The target is a DUF4388 domain-containing protein from Dictyoglomus.

Target sequence: MFLEGKLEALDFITLISFLTYSNKTGILEISINHNEGLIFIYNGEVYNVYYNKRWGKDALFEIVLYEYIDFCFIEGNYKVERKIWDRSEKIILELLKDYDERKALELCSVNV

Starting nanobody, numbered sequentially along the chain: EVQLVESGGGLVQAGGSLRLSCVASGIILDGQVHAWYRQPPGNERDWVATIHDDVTVYADSVKGRFTVSRDNAKNTLYLQMNSLEPEDTATYYCWDLRNKIWGQGTLVTVSS

Here is the predicted structure of the unmutated complex.
Amino acid sequence: MFLEGKLEALDFITLISFLTYSNKTGILEISINHNEGLIFIYNGEVYNVYYNKRWGKDALFEIVLYEYIDFCFIEGNYKVERKIWDRSEKIILELLKDYDERKALELCSVNV
Amino acid sequence: EVQLVESGGGLVQAGGSLRLSCVASGIILDGQVHAWYRQPPGNERDWVATIHDDVTVYADSVKGRFTVSRDNAKNTLYLQMNSLEPEDTATYYCWDLRNKIWGQGTLVTVSS
């Protein structure tokens, strides 16, 4: 399957949720301004992320800081080292919490 | 003004080797996500390989036989194809994620 588009941060979390719930296996390729990244998914589990020269869970949380994310999902079975051992449901809840906290801080800091 | 131009396709006997090139103009390949796809006659376009920085990933059907690489000085993406099989017969395309641009394609025919 080949799927592409442009997303804002909340829509990106929704895309991850969809891929997880649908038990998809593949690579989610992303492009954000000056940096690009790879998200590795097997049977709905995000098991590694490469972004900004870093691997793992911290790389994933950096991605959701940005307003616009171009993406392409490539279905298939790929073999890279697993570096994220959390269940995808937990990861998604953490991403949503992080997004909500950041949104709350923005509303307190900027009245426009 | 952004262009990707593939070359290096041709007729080769099964078991043979071929190297494809994708020359980019109007963009810089370094630091970005690029991929090779192929379209067998009468079929849909299939993903072959992706490269980003030092990270390379391959479709199961080509793993161990194909190698993707990049020469940043020449702004060129390569696909080295070894141990070719008749099932590798297809038009091969390079893909740029950031600009969502395909090359024109180069035909590879593998005879038995």
């Amino acid at each position: 399957m080949f799927l592409e588009g442009k997303l804002e941060a909340l829509d990106f979390i929704t895309l991850i949720s969809f891929l997880t719930y649908s038990n998809k296996t593949g690579i989610l390729e992303i492009s954000i301004n000056h940096n690009e990244g790879l998200i590795f998914i097997y049977n709905g589990e995000v098991y590694n992320v490469y972004y900004n020269k870093r691997w793992g869970k911290d790389a994933l949380f950096e991605i959701v800081l940005y307003e616009y994310i171009d993406f392409c999902f490539i279905e298939g079975n790929y073999k890279v080292e697993r570096k994220i051992w959390d269940r995808s449901e937990k990861i998604i809840l953490e991403l949503l919490k992080d997004y909500d906290e950041r949104k709350a801080l923005e509303l307190c800091s900027v009245n426009v | 003004e952004v262009q990707l131009v593939e070359s290096g396709g041709g007729l080769v006997q099964a078991g043979g080797s071929l190297r494809l090139s994708c020359v980019a103009s109007g963009i810089i390949l370094d630091g970005q996500v690029h991929a090779w796809y192929r379209q067998p006659p009468g079929n849909e376009r299939d993903w072959v390989a992706t490269i980003h920085d030092d990270v390379t990933v391959y479709a199961d059907s080509v793993k161990g036989r194909f190698t993707v690489s990049r020469d940043n000085a020449k702004n060129t993406l390569y696909l080295q194809m070894n141990s070719l099989e008749p099932e590798d017969t297809a038009t091969y395309y390079c893909w740029d994620l950031r600009n969502k641009i395909w090359g024109q394609g180069t035909l590879v025919t593998v005879s038995s």

All structures and effects on binding described here come from computation, not experiment.

## Design 1: CDR1

G31S+V33L ranks lower than the starting nanobody, which remains the running best. Binder residue 31 only grazes target E36 in either form. Like valine, L33 lies against target E29 and E36, and it adds L38, but its backbone hydrogen bond to E36 is gone. That loss may contribute, along with lost packing at binder D53 and V57.

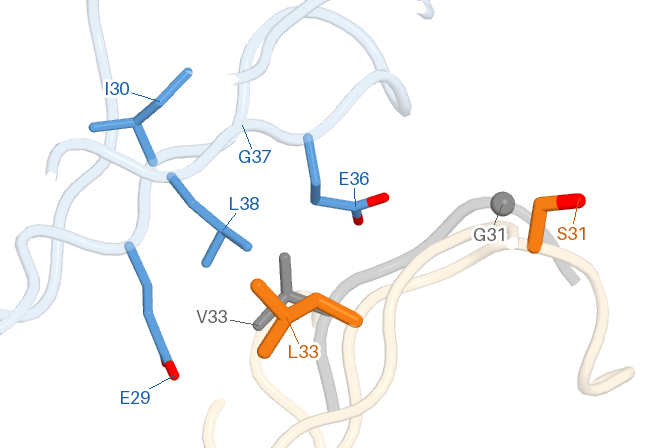
V33L and G31S near target E29, E36 and L38, with old side chains gray, new ones orange and target residues blue. Throughout, dashed lines are the polar contacts of just the one model drawn; the discussion ignores those that don't recur across predictions.

## Design 2: CDR1 and CDR2

Q32Y+V55M ranks worse and is set aside. Binder Q32 originally rests against target E36, and V55 against L38, Y50 and W55. Both replacements are bulkier and might crowd these sites, but the new complex cannot be modelled reliably.

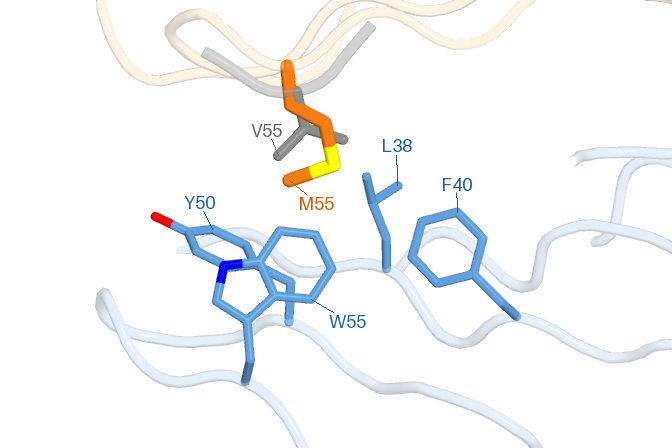
V55M beside target L38, F40, Y50 and W55.

## Design 3: positions 28, 31 and 52

I28M+G31S+H52L is predicted to boost binding and becomes the running best. Binder residue 28 makes no consistent contact before or after, and S31 merely brushes target E36 and K53. In CDR2, L52 gives up histidine's hydrogen bond to the target E36 backbone, retains packing with E36, L38 and Y50, and adds G37. Leucine plausibly suits this partly nonpolar patch, though its contribution is not isolated.

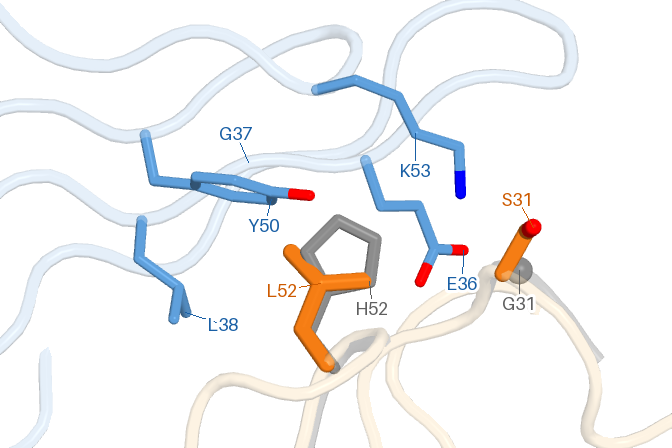
H52L and G31S near target E36, G37, L38, Y50 and K53.

## Design 4: lysine and methionine

S31K+L52M ranks below the running best. M52 reaches the same target residues as leucine, while K31 loses serine's faint contacts. Elsewhere, binder V57 gains target W55, but Q32, V33 and W47 lose E36, E29 and I74, respectively. The cost may lie in this looser surrounding fit.

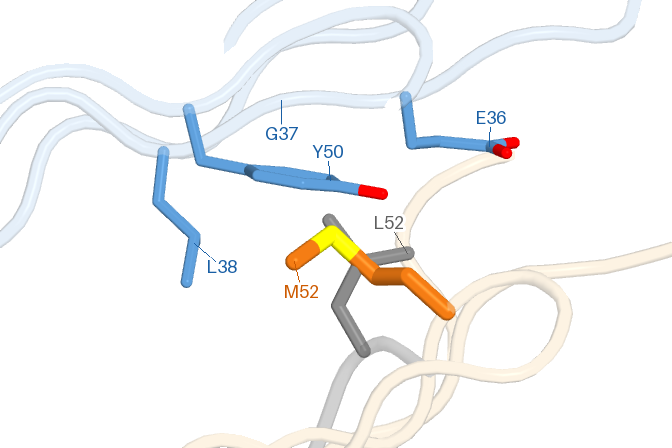
L52M against target E36, G37, L38 and Y50.

## Design 5: positions 31, 33 and 53

S31D+V33I+D53A is expected to reduce affinity. Binder D31 has no stable partner, while I33 preserves valine's contacts and adds target L38. The clearest loss is at binder 53, where aspartate hydrogen-bonds to target Y50 and forms a salt bridge with K53. Alanine can do neither, which probably outweighs the added packing.

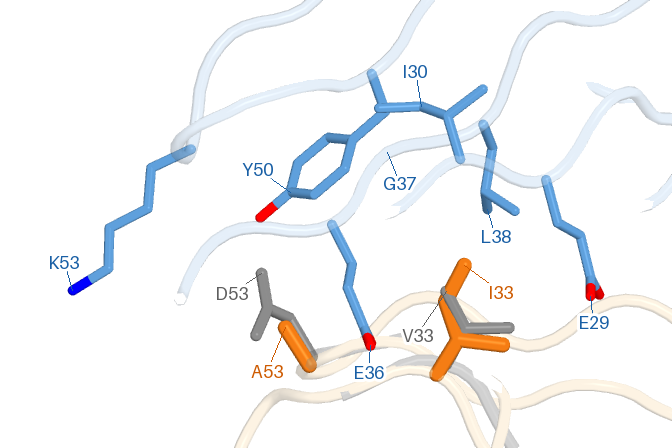
V33I and D53A near target E29, E36, L38, Y50 and K53.

## Design 6: neighbors in CDR2

L52I+D53G ranks far lower, with no dependable model of the complex. Glycine removes the carboxylate that engages target Y50 and K53 and may loosen the loop, while isoleucine changes the shape presented to L38. Their effects cannot be separated here.

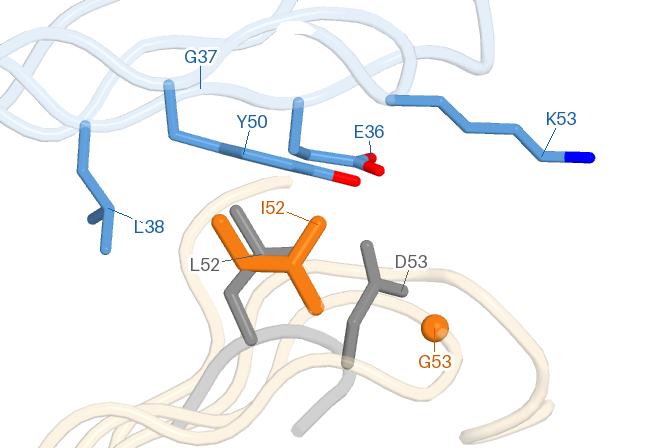
L52I and D53G beside target E36, L38, Y50 and K53.

## Design 7: two leucines

V33L+V57L ranks about level with the running best and is not kept. L33 adds target L38 and this time retains the backbone hydrogen bond to E36, so leucine does not necessarily break it. L57 holds target F40 but loses valine's contacts with I27 and Y78. Gains and losses may cancel.

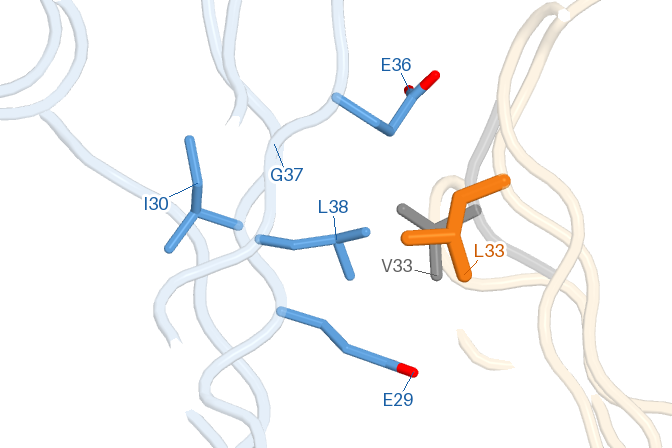
V33L near target E29, E36 and L38.

## Design 8: positions 33, 35 and 53

V33Y+A35N+D53E is predicted to diminish binding. Y33 keeps only its packing with target E36, and binder residue 35 stays marginal to E29. E53 preserves the charge yet loses the bonds to target Y50 and K53. The nanobody also shifts: its Y37 replaces T50 as hydrogen-bond partner of target E29, and its E44 approaches the like-charged target E75. The bulky tyrosine or the longer acid could be disturbing the fit.

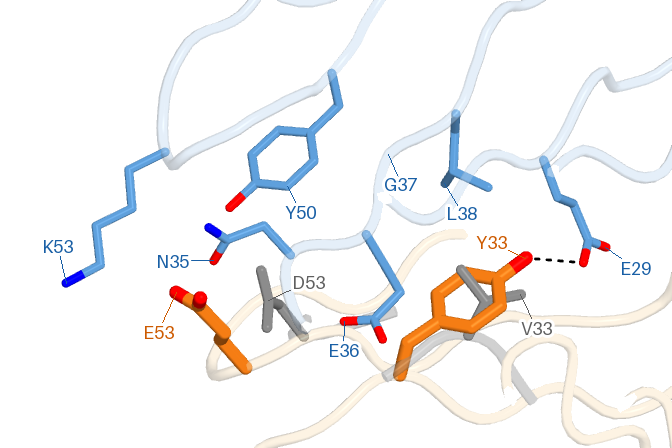
V33Y and D53E near target E29, N35, E36, Y50 and K53.

## Design 9: glutamate and phenylalanine

Q32E+L52F ranks much worse, and the binder's placement becomes uncertain. E32 would put a negative charge beside target E36, and F52 a rigid ring where leucine fits against G37, L38 and Y50. Repulsion and crowding are both plausible.

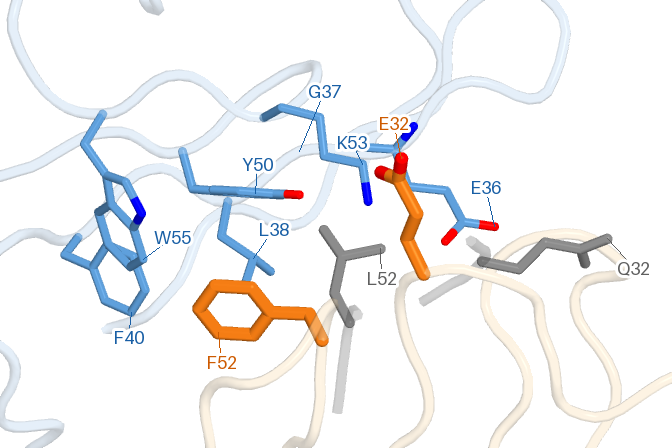
L52F and Q32E near target E36, G37, L38 and Y50.

## Design 10: positions 29 and 57

L29S+V57P ranks higher and is carried forward as the running best. Binder residue 29 has no lasting target contact in either form. P57 keeps target I27 and Y78 but drops F40. Farther away, binder K100 gains a salt bridge with target E4 and packing with D70, while Q32, V33 and L97 shed some packing. The local contacts do not explain the gain, which may reflect altered loop conformations.

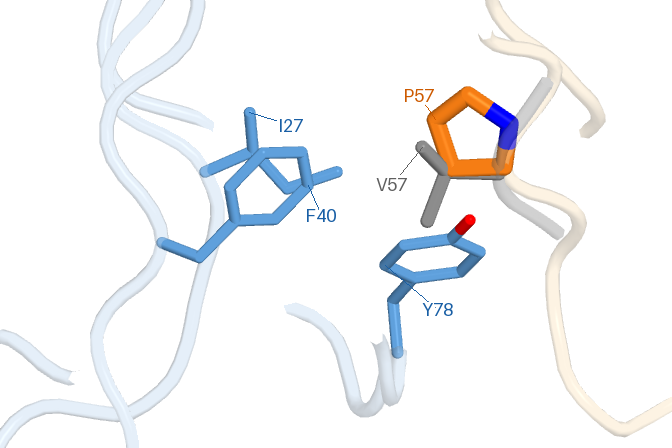
V57P beside target I27, F40 and Y78.

## Design 11: CDR2 and CDR3

D53R+P57F+L97I is expected to reduce affinity sharply, and no trustworthy binding arrangement emerges. R53 would face target K53 with a like charge in place of a salt bridge. F57 adds bulk near target I27 and Y78, and I97 reshapes the contact with target E29, I30 and S31. Charge reversal is a likely culprit, though untested alone.

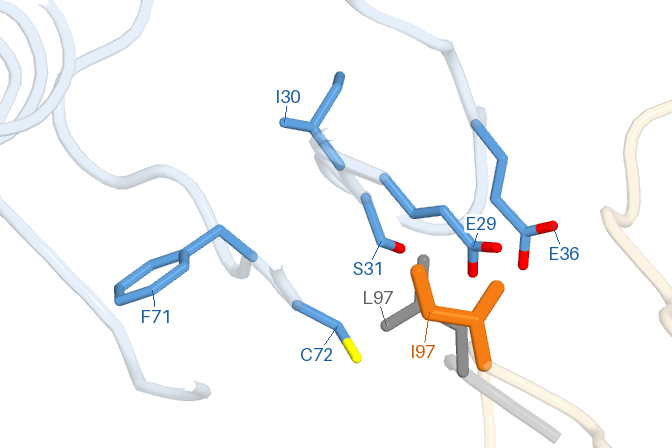
L97I near target E29, I30 and S31.

## Design 12: glycine and threonine

S31G+L52T ranks far below the running best and leaves the complex poorly defined. Binder S31 has only glancing contact with target H34 and E36, and the starting nanobody accommodates glycine there. Suspicion therefore falls on T52, shorter and more polar than the leucine that covers target L38 and Y50.

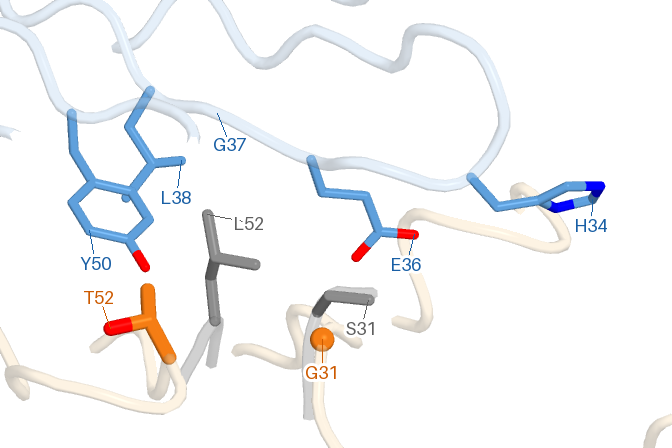
L52T and S31G near target H34, E36, L38 and Y50.

## Design 13: positions 55, 58 and 98

V55F+Y58D+R98G is predicted to diminish binding greatly. F55 trades target Y50 for F40 and V80, while D58 loses tyrosine's light touch on N77 and Y78. G98 forfeits arginine's hydrogen bonds to target H34 and its salt bridge with E36. Losing this polar anchor probably matters more than the new nonpolar contacts.

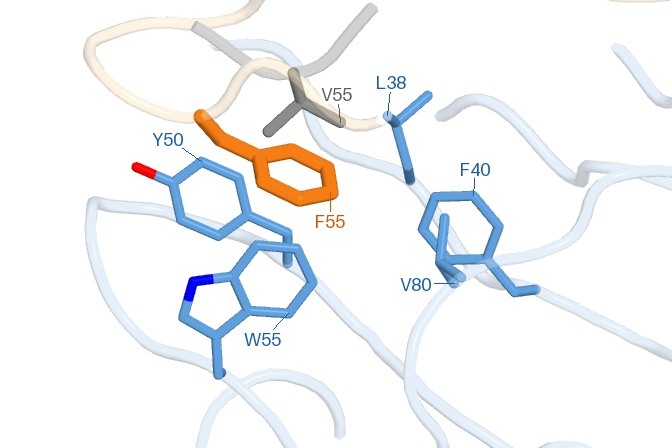
V55F among target L38, F40, Y50, W55 and V80.

## Design 14: positions 57, 97 and 98

P57E+L97M+R98M also ranks much lower. E57 leaves target I27 and Y78 for W55 and V80, bringing a charge to nonpolar surroundings. M97 extends leucine's reach to target D70, F71 and C72. M98 still lies against target H34 but lacks arginine's hydrogen bonds and salt bridge, and binder K100 loses its bond to the target G5 backbone. Extra packing seems a poor substitute for these polar interactions.

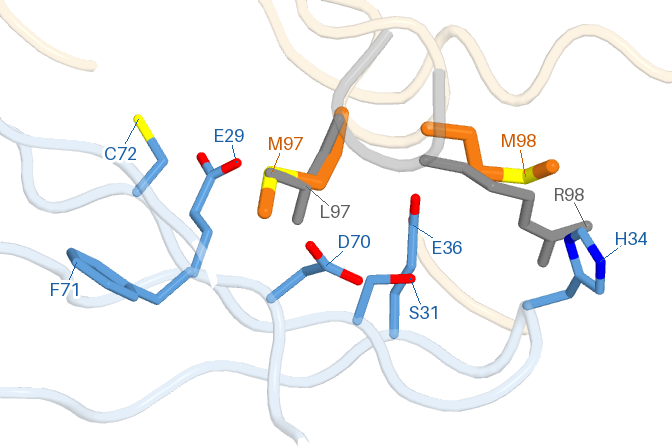
L97M and R98M near target E29, H34, E36, F71 and C72.

## Design 15: all three loops

Q32K+T50N+L97A ranks far worse. K32 turns a slight contact with target E36 into a salt bridge. N50, however, exchanges threonine's hydrogen bond to target E29 for contact with L38, and binder Y37 bonds to E29 instead. A97 is too short to maintain leucine's packing along target E29, I30 and S31. Salt bridges from binder D53 and K100 to target K53 and E4 also vanish, so the new charge pair appears insufficient compensation.

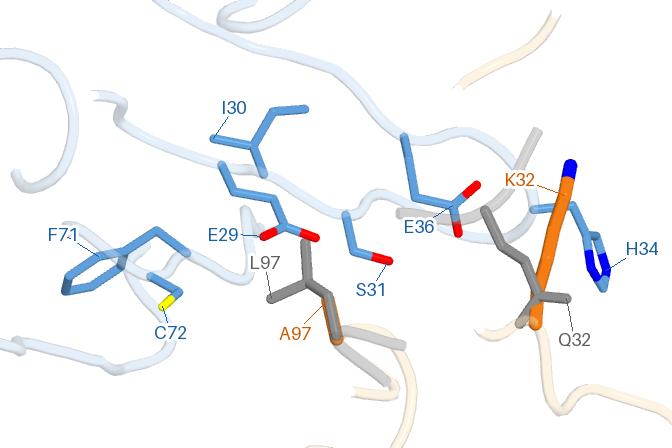
L97A and Q32K near target E29, I30, S31 and E36.

## Design 16: positions 50 and 52

T50N+L52I leaves predicted binding essentially unchanged and is not adopted. Here N50 keeps the hydrogen bond to target E29 and adds L38, while I52 retains leucine's partners except G37. Packing grows elsewhere, but binder K100 loses its salt bridge to target E4. Both replacements are tolerable in this setting, which points toward D53G as the problem in design 6 and L97A as a contributor in design 15.

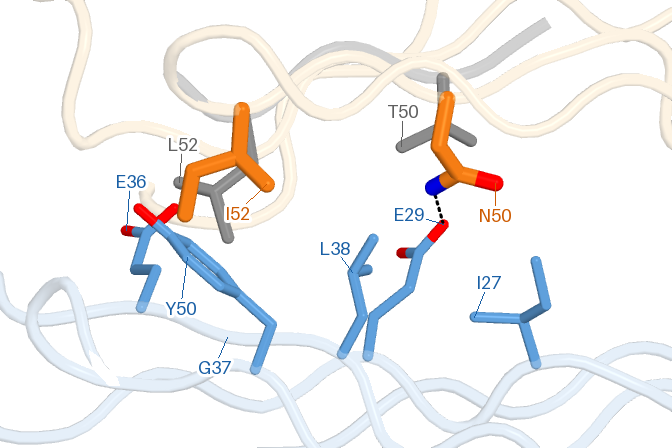
L52I and T50N near target E29, E36, L38 and Y50.

## Design 17: positions 57 and 58

P57V+Y58I is expected to enhance affinity and becomes the running best. The restored valine regains target F40 alongside I27 and Y78, while I58, like tyrosine, only skims N77 and Y78. Binder D60 now lies against target Y78, and W95 hydrogen-bonds to E29. Fuller nonpolar packing may help, and the return to valine suggests that proline was not essential to the gain in design 10.

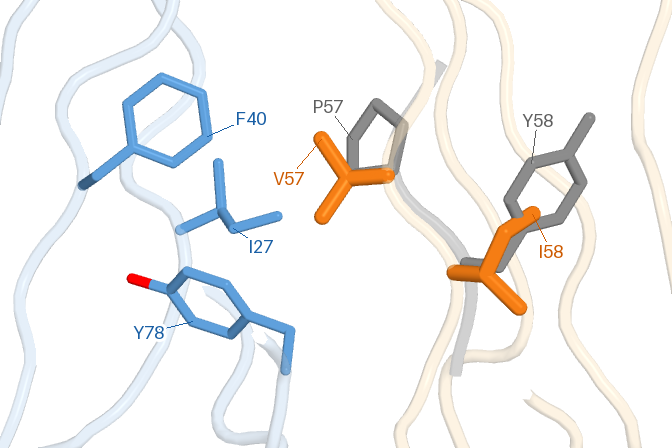
P57V and Y58I beside target I27, F40 and Y78.

## Design 18: positions 59 and 95

A59Y+W95N ranks lower. Y59 makes firmer contact with target N77 than alanine does, but N95 loses tryptophan's packing with F2 and C72 and its hydrogen bond to E29. Binder Y37 also parts from target F2. Removing the large ring probably leaves this nonpolar patch poorly covered.

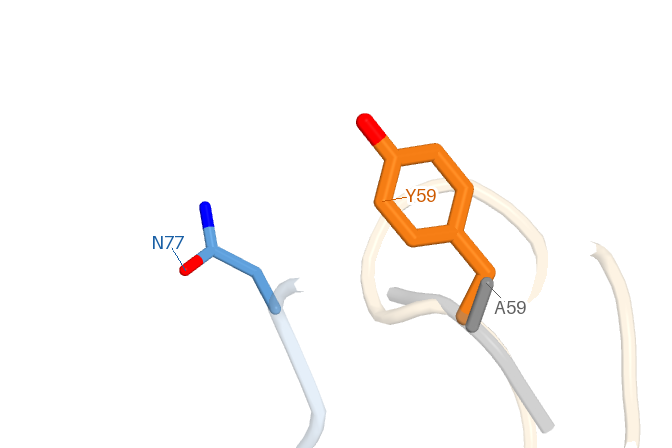
A59Y beside target N77.

## Design 19: two aromatic side chains

I58Y+L97F ranks about the same, so the running best stands. Y58 remains peripheral, now brushing target K79. F97 keeps leucine's contacts and adds target E36, F71 and C72, but binder Y37 loses target F2, and W47 and V57 lose I27. Packing appears to be redistributed without net benefit.

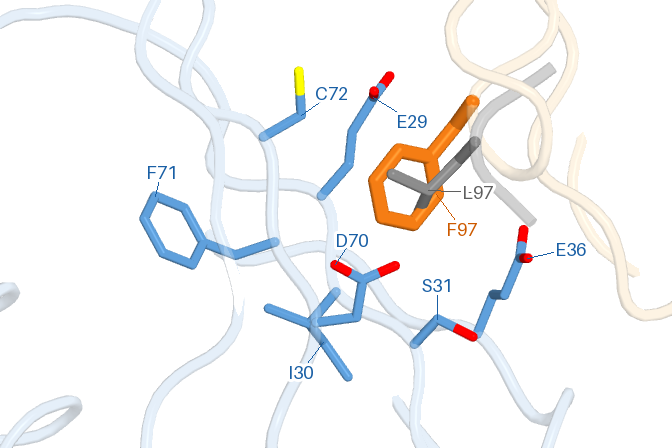
L97F near target E29, I30, S31, E36, F71 and C72.

## The resulting nanobody

Design 17 is the best overall and ranks far higher than the start, with a confidently modelled interface. It carries I28M+L29S+G31S+H52L+Y58I, of which only L52 makes substantial target contact.

Final sequence: EVQLVESGGGLVQAGGSLRLSCVASGIMSDSQVHAWYRQPPGNERDWVATILDDVTVIADSVKGRFTVSRDNAKNTLYLQMNSLEPEDTATYYCWDLRNKIWGQGTLVTVSS

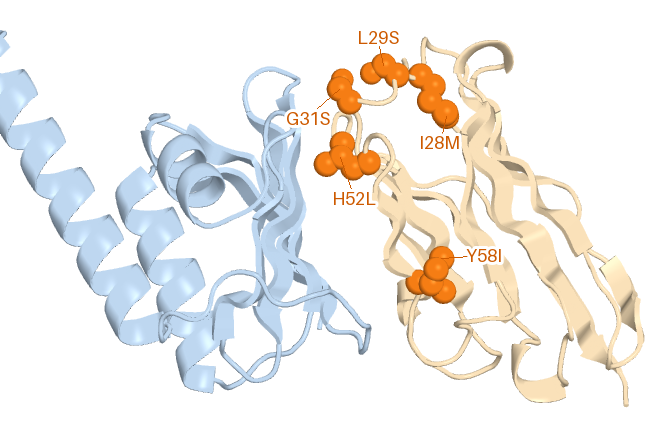
The final complex, with the target pale blue, the binder pale orange and side chains that differ from the start as orange spheres.

## What the target wants

The predictions favor nonpolar coverage of the target's strands, although every replacement was assessed in company with others. Binder 52 suits leucine, or in one setting isoleucine, against target L38 and Y50. Valine serves at binder 33, 55 and 57, the last meeting target I27, F40 and Y78. Binder Y37, W95 and W102 cover target F2, W47 covers I27 and I74, and position 97 appears to need leucine or a larger nonpolar side chain such as phenylalanine.

Around this packing, the models favor matched polar partners: binder D53 with target Y50 and K53, R98 with H34 and E36, K100 with E4, G5 and D70, and D60 with N77 and K79. A hydrogen bond from binder 50 to target E29 and the backbone bond from binder 33 to target E36 complete the set.

The predictions argue against replacing D53 or R98, shrinking W95 or L97, putting threonine or phenylalanine at 52, enlarging V55, or placing an acid at 32 or 57. Added contacts offer little predicted benefit when established ones are lost.